# Antibody Fv designs against V-type proton ATPase subunit F

Target, V-type proton ATPase subunit F: MAANRTLISVIGDEDTITGLLLAGIGHINEQQKKNFLIVDSKTQVSTIEAAFQEYTERKDIAILLINQHIAEKIRPTVDKYQQAFPALLEIPSKDHPYDPSKDSILKRVQKLSGD

Starting Fv, with heavy (HC) and light (LC) chains each numbered sequentially: VH: DVQLQESGPSLVKPSQTLSLTCSVTGDSVSDRSWSWIRKFPGNRLEYMGYVLTAGTIDYNPSLKSRISITRDTSKNQYYLDLNSVTTEDTATYYCANFSGDYWGQGTLVTVSA VL: DIVLTQSPATLSVTPGNSVSLSCRASQSVDSFLHWYQQKSHESPRLLIKFADMSVSGIPSRFSGSGSGTDFTLSINSVETEDFGMYFCQQSMEGPFTFGGGTKLEIK

Predicted structure:
């Protein structure tokens, strides 16, 4: 990994975040920013876009995980993301299975390969 | 670089619709999220609403029955329509990108009989 | 709506001294708090994003801190060009809101 990038950030629903917190990925303390956003039915798309911006601009994040169904709400922004770090990974949730046809990285590879 | 410019009338009569245009250069209007923000006399700022990159629109609920934000990718512009204005809508109106890095110069709109 | 309360309303300072401006949110906004400067007859200028992240082209004497509900903008060694209005703005929850502002003026 690049120097100084030690964190994994997550934009996800409650079930996804809970599972990843149990695996030790997220944290909160009074002296550090949260590295995750819990998205629920009242979360505005603009807040999701703001979190995506923050987590891709921070210099301490190596990997950003985002539930695919949440990524769909900001799909143009996700599709334009081209930085090497943080690595962006779209992940499934309990109620929203992964659909490879919507993944922006996979779409890019398919275009380069033709069909 | 991205540049924004507001245009529209500086004087609008009560009960009419205030219509403003933001012209964007240096980027495509479909590539970013855009906002309308206004500043009332007395230095109070208000977020009016946004057009997001996917075309989704979010309005300030205090304006929801009166406000419309649209965009036109072929002209590289986005628009504000505020219906049924009163003198309380007198303000300087700004267009800006969502992250706040780029702002227009602002246009003062006065609502008076 | 999330209310942002800025204090003090007016802050008088001699150029060369350092100041801190406060913004308190009515509920947690995590790190989704931004600081703007607005001088007379100018558009707002973003100074600090996401509580403490620097913005390109902004002098390093501007810094931000805080998370949750309590946020501070610090200006080290205030210069005469820094006088004007300062606003905080939250992007945690719609409608996005601004604070009432702090006027920074020469003492």
């Amino acid at each position: 990994m690049a120097a100084n990038r030690t964190l994994i950030s997550v934009i996800g629903d409650e079930d996804t975040i809970t599972g990843l917190l149990l695996a030790g990925i997220g944290h909160i303390n009074e002296q550090q920013k949260k590295n995750f956003l819990i998205v629920d039915s009242k979360t505005q798309v603009s807040t999701i876009e703001a979190a995506f911006q923050e987590y891709t601009e921070r210099k301490d994040i190596a990997i950003l995980l985002i539930n695919q169904h949440i990524a769909e709400k900001i799909r143009p922004t996700v599709d334009k993301y081209q930085q090497a770090f943080p690595a962006l990974l779209e992940i499934p949730s309990k109620d929203h299975p992964y659909d490879p046809s919507k993944d922006s990285i996979l779409k890019r590879v398919q275009k380069l390969s033709g069909d | 670089d991205v540049q924004l410019q507001e245009s529209g009338p500086s004087l609008v009569k009560p009960s009419q619709t205030l219509s403003l245009t933001c012209s964007v250069t240096g980027d495509s209007v479909s590539d970013r999220s855009w906002s309308w923000i206004r500043k009332f006399p007395g230095n109070r700022l208000e977020y009016m609403g946004y057009v997001l990159t996917a075309g989704t629109i979010d309005y300030n609920p205090s304006l929801k029955s009166r406000i419309s934000i649209t965009r036109d990718t072929s002209k590289n512009q986005y628009y504000l329509d505020l219906n049924s204005v009163t003198t309380e809508d007198t303000a300087t109106y700004y267009c800006a990108n969502f992250s706040g890095d780029y702002w227009g110069q602002g246009t003062l709109v006065t609502v008076s009989a | 709506d999330i209310v942002l309360t800025q204090s003090p309303a007016t802050l008088s300072v001699t150029p060369g001294n350092s100041v801190s401006l406060s913004c308190r949110a009515s509920q947690s906004v995590d790190s989704f708090l931004h600081w703007y400067q607005q001088k007379s007859h100018e558009s707002p200028r973003l100074l600090i994003k996401f509580a403490d992240m620097s913005v390109s082209g902004i002098p390093s004497r501007f810094s931000g801190s805080g998370s949750g509900t309590d946020f501070t903008l610090s200006i080290n060694s205030v210069e005469t060009e820094d006088f004007g209005m300062y606003f905080c703005q939250q992007s945690m929850e719609g409608p996005f809101t601004f604070g009432g502002g702090t006027k920074l003026e020469i003492k």

All structures and outcomes were computed, and none was measured experimentally.

## HC Ser30Thr

HC Ser30Thr left the predicted hold on the target about as it was, so the starting design remained the incumbent. Neither side chain made steady contact from this CDR-H1 position, which probably explains why an extra methyl group mattered little. Elsewhere, LC Asp30 stopped packing against target Lys34.

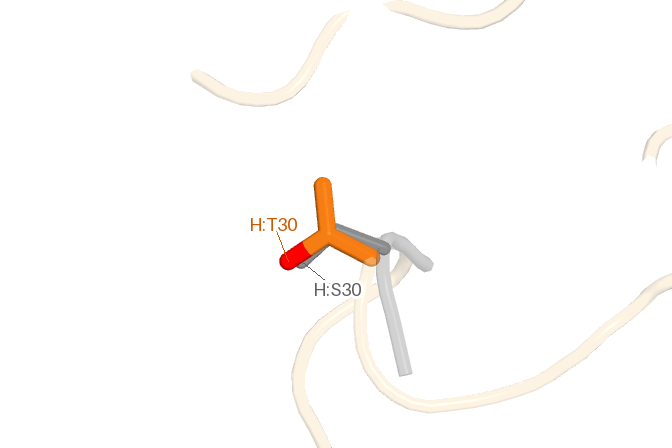
HC Ser30Thr is shown with the old side chain gray and the new one orange; target residues, blue in other close-ups, are too distant to appear. The close-ups each come from a single predicted structure, whose polar contacts are dashed; the text follows the consensus of the predictions, so the two can differ.

## HC Ala54Leu and Phe98His, LC Asp30Glu and Phe32Leu

These mutations seemed to hurt predicted binding badly, and the design could not be placed reliably on the target. In the incumbent, HC Ala54 lay against target Pro76, HC Phe98 against Ser46, Glu49 and Ala50, and LC Phe32 against Ala51, while LC Asp30 formed a salt bridge with Lys34. Reshaping so many contacting side chains may have spoiled the fit, but no single mutation could be blamed.

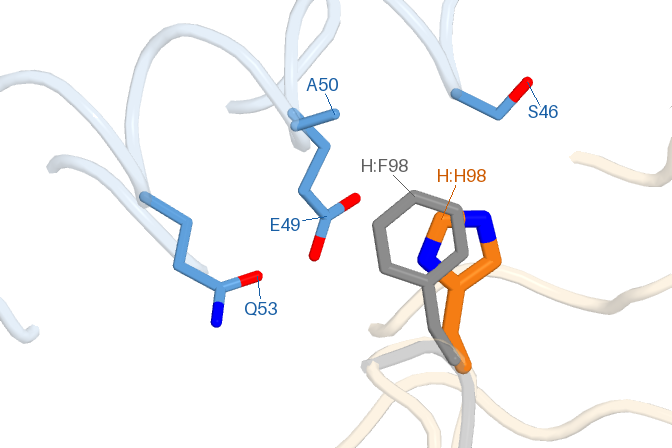
HC Phe98His is laid onto the incumbent's pose beside target Ser46, Glu49, Ala50 and Gln53.

## LC Phe50Tyr, Ser91Trp, Met92Leu and Glu93Ser

With these mutations installed, the Fv was predicted to be a far inferior binder, with no dependable pose. LC Phe50 in CDR-L2 had covered target Ala50, Gln53 and Glu54. In CDR-L3, the LC Met92 backbone had hydrogen-bonded to target Thr47, while LC Ser91 and Glu93 only grazed the surface. The bulky tryptophan may not have fitted, although its effect was not isolated.

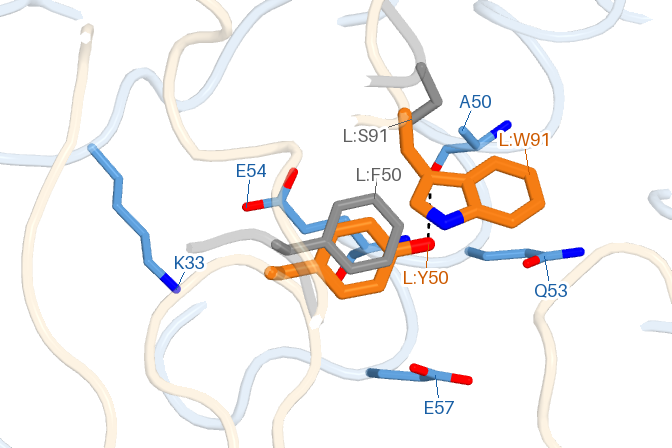
LC Phe50Tyr and Ser91Trp appear with target Lys33, Ala50, Gln53, Glu54 and Glu57.

## LC Ser31Tyr

In the LC Ser31Tyr design, modelled binding was much weaker than in the incumbent. This CDR-L1 serine had rested against target Lys33 and hydrogen-bonded to Glu54, whereas tyrosine gave no credible complex. Tyrosine also has a hydroxyl, but its large ring probably carried that group too far out to fill the same role.

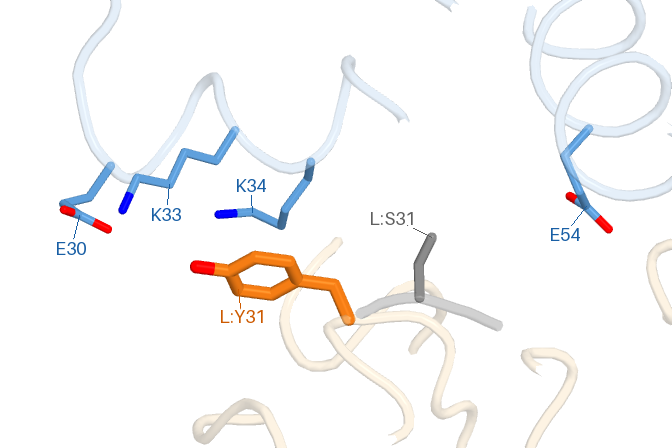
LC Ser31Tyr appears with target Glu30, Lys33, Lys34 and Glu54.

## HC Ala54Gly, LC Met53Leu and Phe96Ala

These mutations tightened the predicted hold, and the design became the incumbent. LC Leu53 in CDR-L2 kept methionine's packing against target Glu57 and Arg58, and neighbouring LC Asp52 gained packing against Lys33.

The other changes were losses. HC Gly54 only skimmed target Pro76, and LC Ala96 gave up phenylalanine's contact with Ser46. Hydrogen bonds from HC Ser33 to target Glu49 and from HC Thr53 to Thr77 disappeared, as did HC Phe98's packing against Glu49. The contacts did not readily explain the improvement.

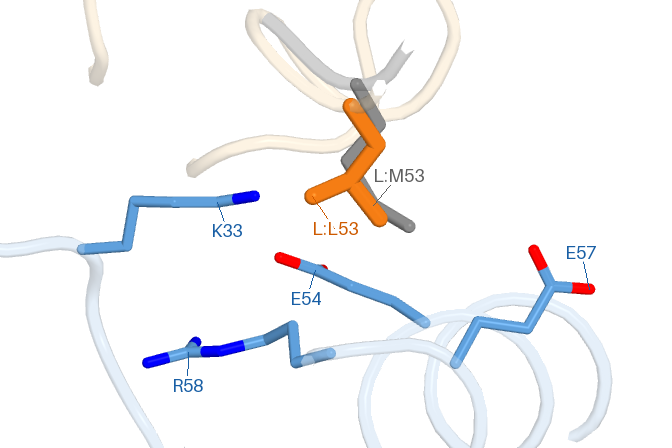
LC Met53Leu appears with target Lys33, Glu54, Glu57 and Arg58.

## LC Phe50His

The LC Phe50His change appeared to do severe harm to predicted binding, leaving no trustworthy pose. Phenylalanine had lain across target Ala50, Gln53 and Glu54, with a backbone hydrogen bond to Lys33. Histidine is smaller and more polar, so this helical patch probably favored a broad nonpolar ring over its methyl and methylene groups.

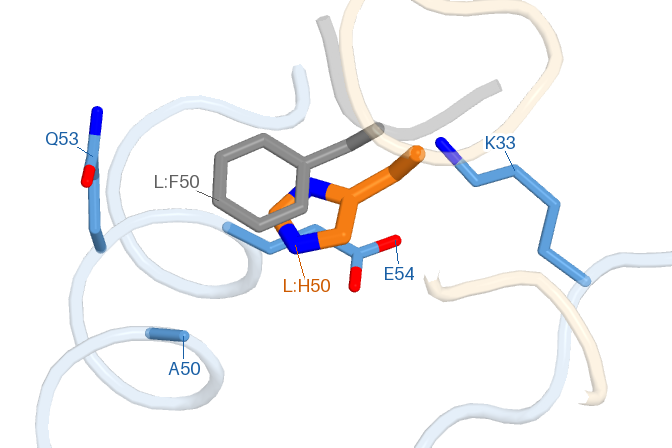
LC Phe50His is laid onto the incumbent's pose beside target Lys33, Ala50, Gln53 and Glu54.

## HC Leu52Asn, LC Ser31Asn, Phe32Ser and Lys49His

Carrying these mutations, the Fv was expected to bind far worse, and its placement was uncertain. HC Leu52 had packed against target Val45, and LC Phe32 against Thr47 and Ala51; both became polar. LC Ser31's hydrogen bond to target Glu54 was also at stake, as was the salt bridge from framework LC Lys49 to Glu57, which a mostly neutral histidine would struggle to replace. Any of these could have contributed.

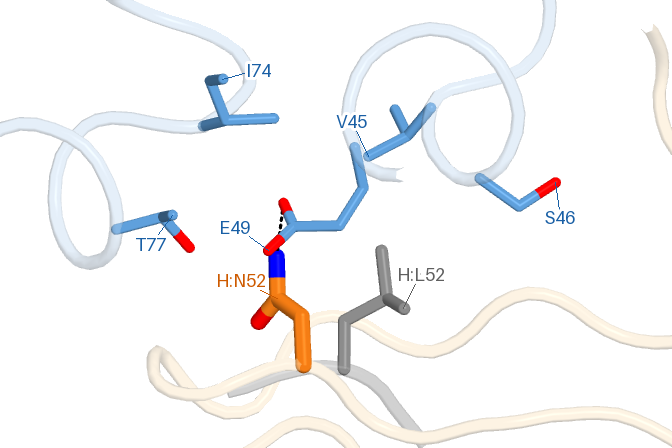
HC Leu52Asn appears with target Val45, Ser46, Glu49, Ile74 and Thr77.

## HC Asp58Glu

In the HC Asp58Glu design, computed binding was stronger than in the incumbent, and the mutation was carried forward. Aspartate at this CDR-H2 position had only brushed target Gln44. Glutamate hydrogen-bonded to the backbone of target Val45 and Ser46 and to the Ser46 side chain, and also packed against Ser46. These residues begin a helix, where backbone NH groups often lack partners. The extra methylene probably brought the carboxylate close enough to cap them.

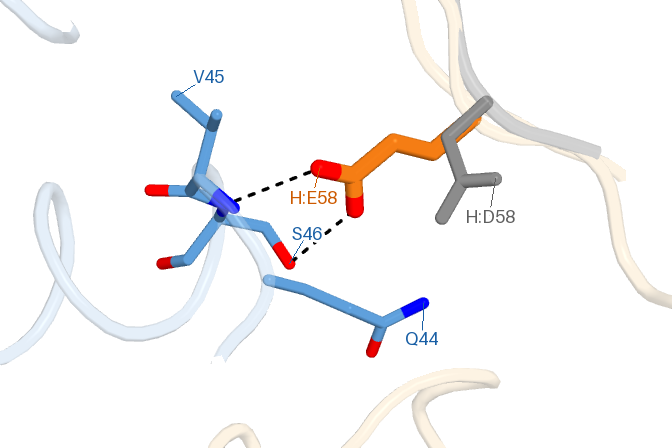
HC Asp58Glu appears with target Gln44, Val45 and Ser46.

## HC Gly54Leu

HC Gly54Leu left the predicted hold far looser than the incumbent's. The leucine packed against target Lys73 and Pro76, and LC Lys49 gained packing against Glu57. However, HC Glu58 lost its packing with target Ser46 and its hydrogen bond to that residue's backbone, and LC Asp30 no longer lay against Lys34. Bulk here may have shifted the Fv, trading valuable contacts for less useful ones.

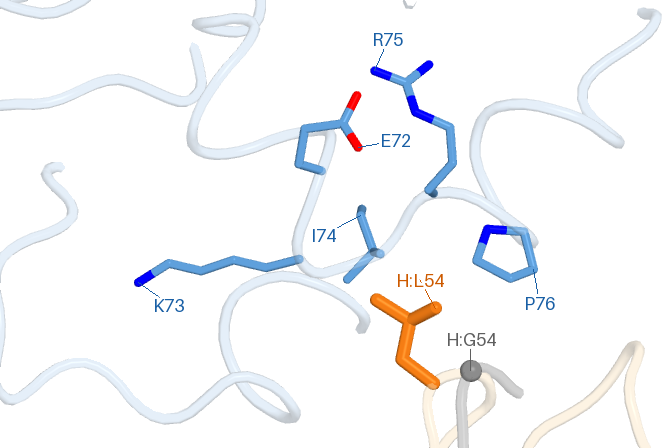
HC Gly54Leu appears with target Glu72, Lys73, Ile74, Arg75 and Pro76.

## HC Thr53Ser, Thr56Asn and Glu58Lys, LC Ser31Thr

This combination seemed to hurt modelled binding greatly. HC Lys58 lost glutamate's hydrogen bonds to target Val45 and Ser46, as expected of a side chain unable to accept them, and HC Asn56 barely reached Val45, where threonine had packed. HC Arg32 also came near the like-charged target Lys80, and LC packing against Lys33 and Lys34 thinned.

New hydrogen bonds from HC Ser53 to target Thr77 and HC Ser33 to Glu49 did not compensate, nor did a salt bridge from HC Asp27 to Lys80. LC Thr31 preserved serine's contacts. The charge reversal at HC position 58 was a plausible cause, though it was not tested alone.

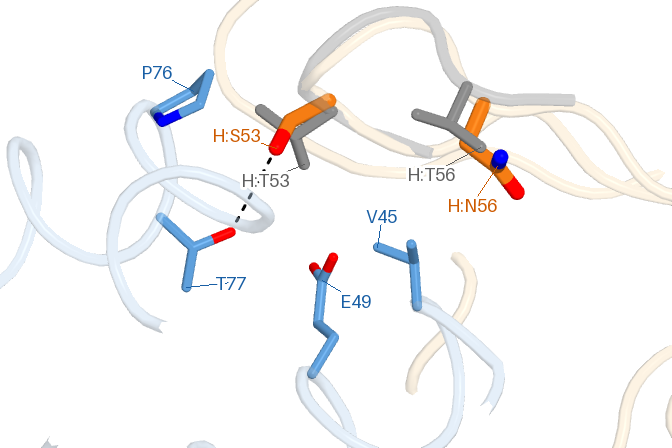
HC Thr53Ser and Thr56Asn appear with target Val45, Glu49, Pro76 and Thr77.

## HC Ser30Thr, LC Ser31Asp, Glu93Arg and Gly94Ser

With these mutations in place, the Fv was predicted to be a much poorer binder and had no convincing pose. LC Asp31 put a negative charge where serine had bonded to target Glu54, so repulsion was possible. The CDR-L3 mutations might also have disturbed the backbone hydrogen bond from LC Gly94 to target Gln44. HC Ser30Thr had earlier made little difference by itself.

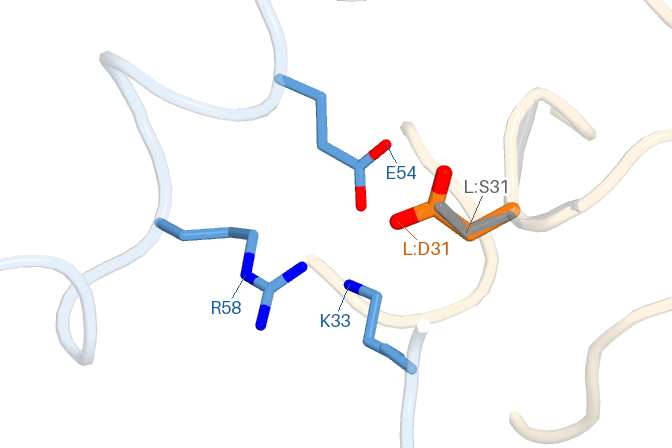
LC Ser31Asp is laid onto the incumbent's pose beside target Lys33, Glu54 and Arg58.

## HC Ser33Tyr, Thr56Met and Glu58Gln, LC Phe50Arg

In this design, predicted binding was far weaker than in the incumbent, and no reliable complex emerged. Larger side chains replaced HC Ser33, near target Glu49, and HC Thr56, against Val45. HC Gln58 removed the charge at the start of the target helix, and LC Arg50 removed the ring that histidine had already failed to replace. Their effects could not be separated.

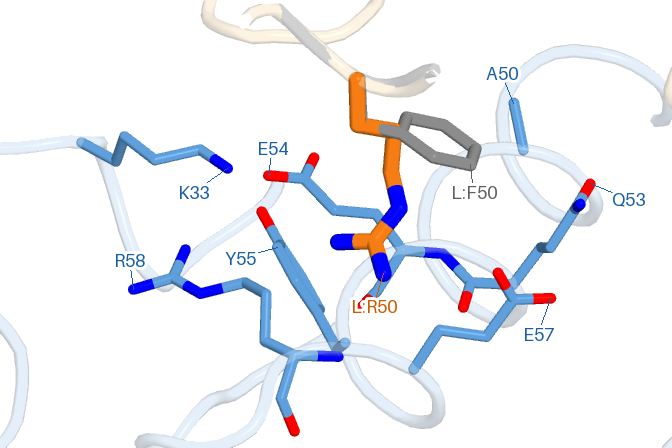
LC Phe50Arg is laid onto the incumbent's pose near target Lys33, Ala50, Gln53, Glu54 and Glu57.

## HC Tyr50Glu, Gly54Ala and Ser99Ala, LC Leu53Met

Together, these mutations made the predicted hold tighter, giving a new incumbent. HC Ala54 and LC Met53 were reversions: alanine again packed against target Pro76, and methionine kept the contacts with Glu57 and Arg58. HC Glu50 lost tyrosine's packing against target Ser46, and HC Ala99 in CDR-H3 lost serine's hydrogen bond to Gln53.

Elsewhere, HC Asp31 gained a salt bridge with target Lys80, and HC Thr53 gained hydrogen bonds to Glu49 and Thr77. The heavy chain may have seated better, but no individual mutation could take the credit.

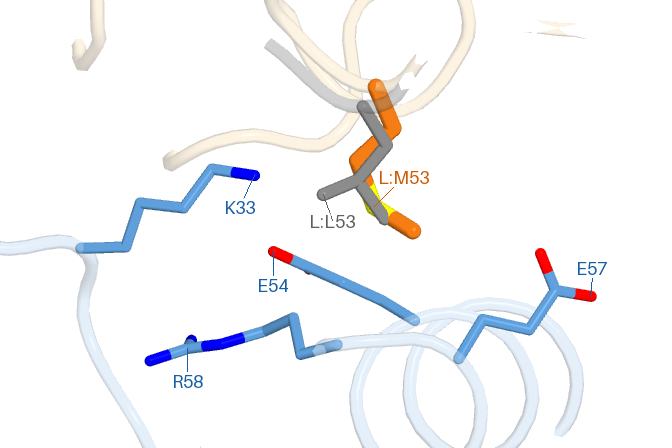
LC Leu53Met appears with target Lys33, Glu54, Glu57 and Arg58.

## LC Ser31Ile

The LC Ser31Ile change seemed to damage predicted binding heavily, and the pose became uncertain. Isoleucine had no hydroxyl to offer target Glu54 and added bulk beside Lys33. Since tyrosine had also fared badly while threonine kept the contacts, the site probably needed a small hydrogen-bond donor.

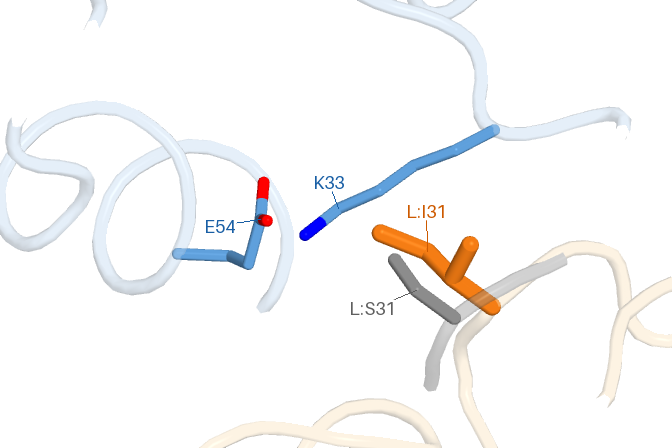
LC Ser31Ile appears with target Lys33 and Glu54.

## LC Asp30Tyr

With LC Asp30Tyr installed, the Fv was expected to be a far inferior binder and could not be positioned with confidence. This CDR-L1 aspartate had packed against target Lys34 and formed a salt bridge with it. Lost charge, added bulk or both could have been responsible.

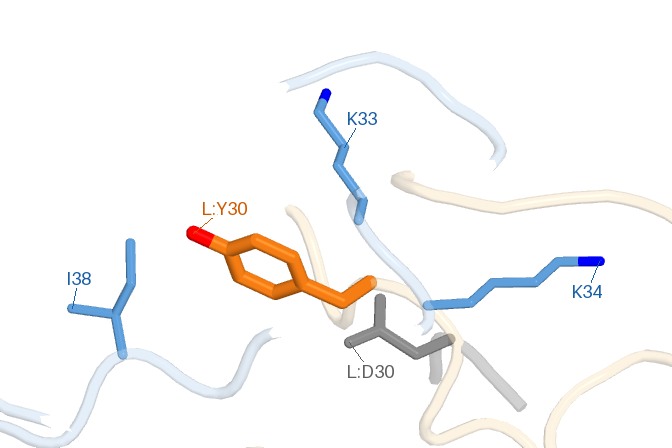
LC Asp30Tyr appears with target Lys33, Lys34 and Ile38.

## HC Tyr50Glu, Asp58Glu and Ser99Ala with LC Phe96Ala

The best design carried these net mutations and was predicted to bind far better than the starting Fv, through a confidently modelled interface.

Final sequence: VH: DVQLQESGPSLVKPSQTLSLTCSVTGDSVSDRSWSWIRKFPGNRLEYMGEVLTAGTIEYNPSLKSRISITRDTSKNQYYLDLNSVTTEDTATYYCANFAGDYWGQGTLVTVSA VL: DIVLTQSPATLSVTPGNSVSLSCRASQSVDSFLHWYQQKSHESPRLLIKFADMSVSGIPSRFSGSGSGTDFTLSINSVETEDFGMYFCQQSMEGPATFGGGTKLEIK

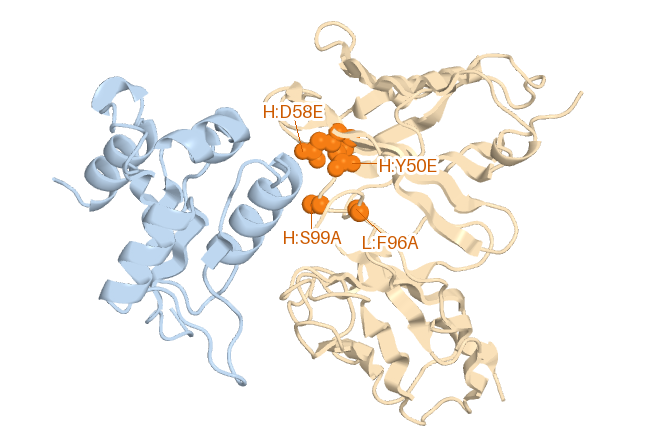
The final complex shows the target in pale blue and the binder in pale orange, with side chains that differ from the start as orange spheres.

On the heavy chain, the predictions favored Glu58, whose carboxylate reached target Val45 and Ser46; this was the only improvement traced to a single mutation. Position 54 suited a small residue, alanine or glycine, beside target Pro76. The best model also paired HC Asp31 with target Lys80, bonded HC Thr53 to Glu49 and Thr77, and packed HC Leu52, Thr56 and Phe98 around Val45 and Ser46, although none of these was tested alone.

On the light chain, they favored an acidic Asp30 facing target Lys34, a small hydroxyl-bearing Ser31 facing Glu54, and the nonpolar ring of Phe50 over Ala50, Gln53 and Glu54. LC position 53 made the same contacts with methionine or leucine. The predictions argued against bulk at HC position 54 or LC position 31, histidine at LC position 50 and tyrosine at LC position 30, and less directly against losing the negative charge at HC position 58.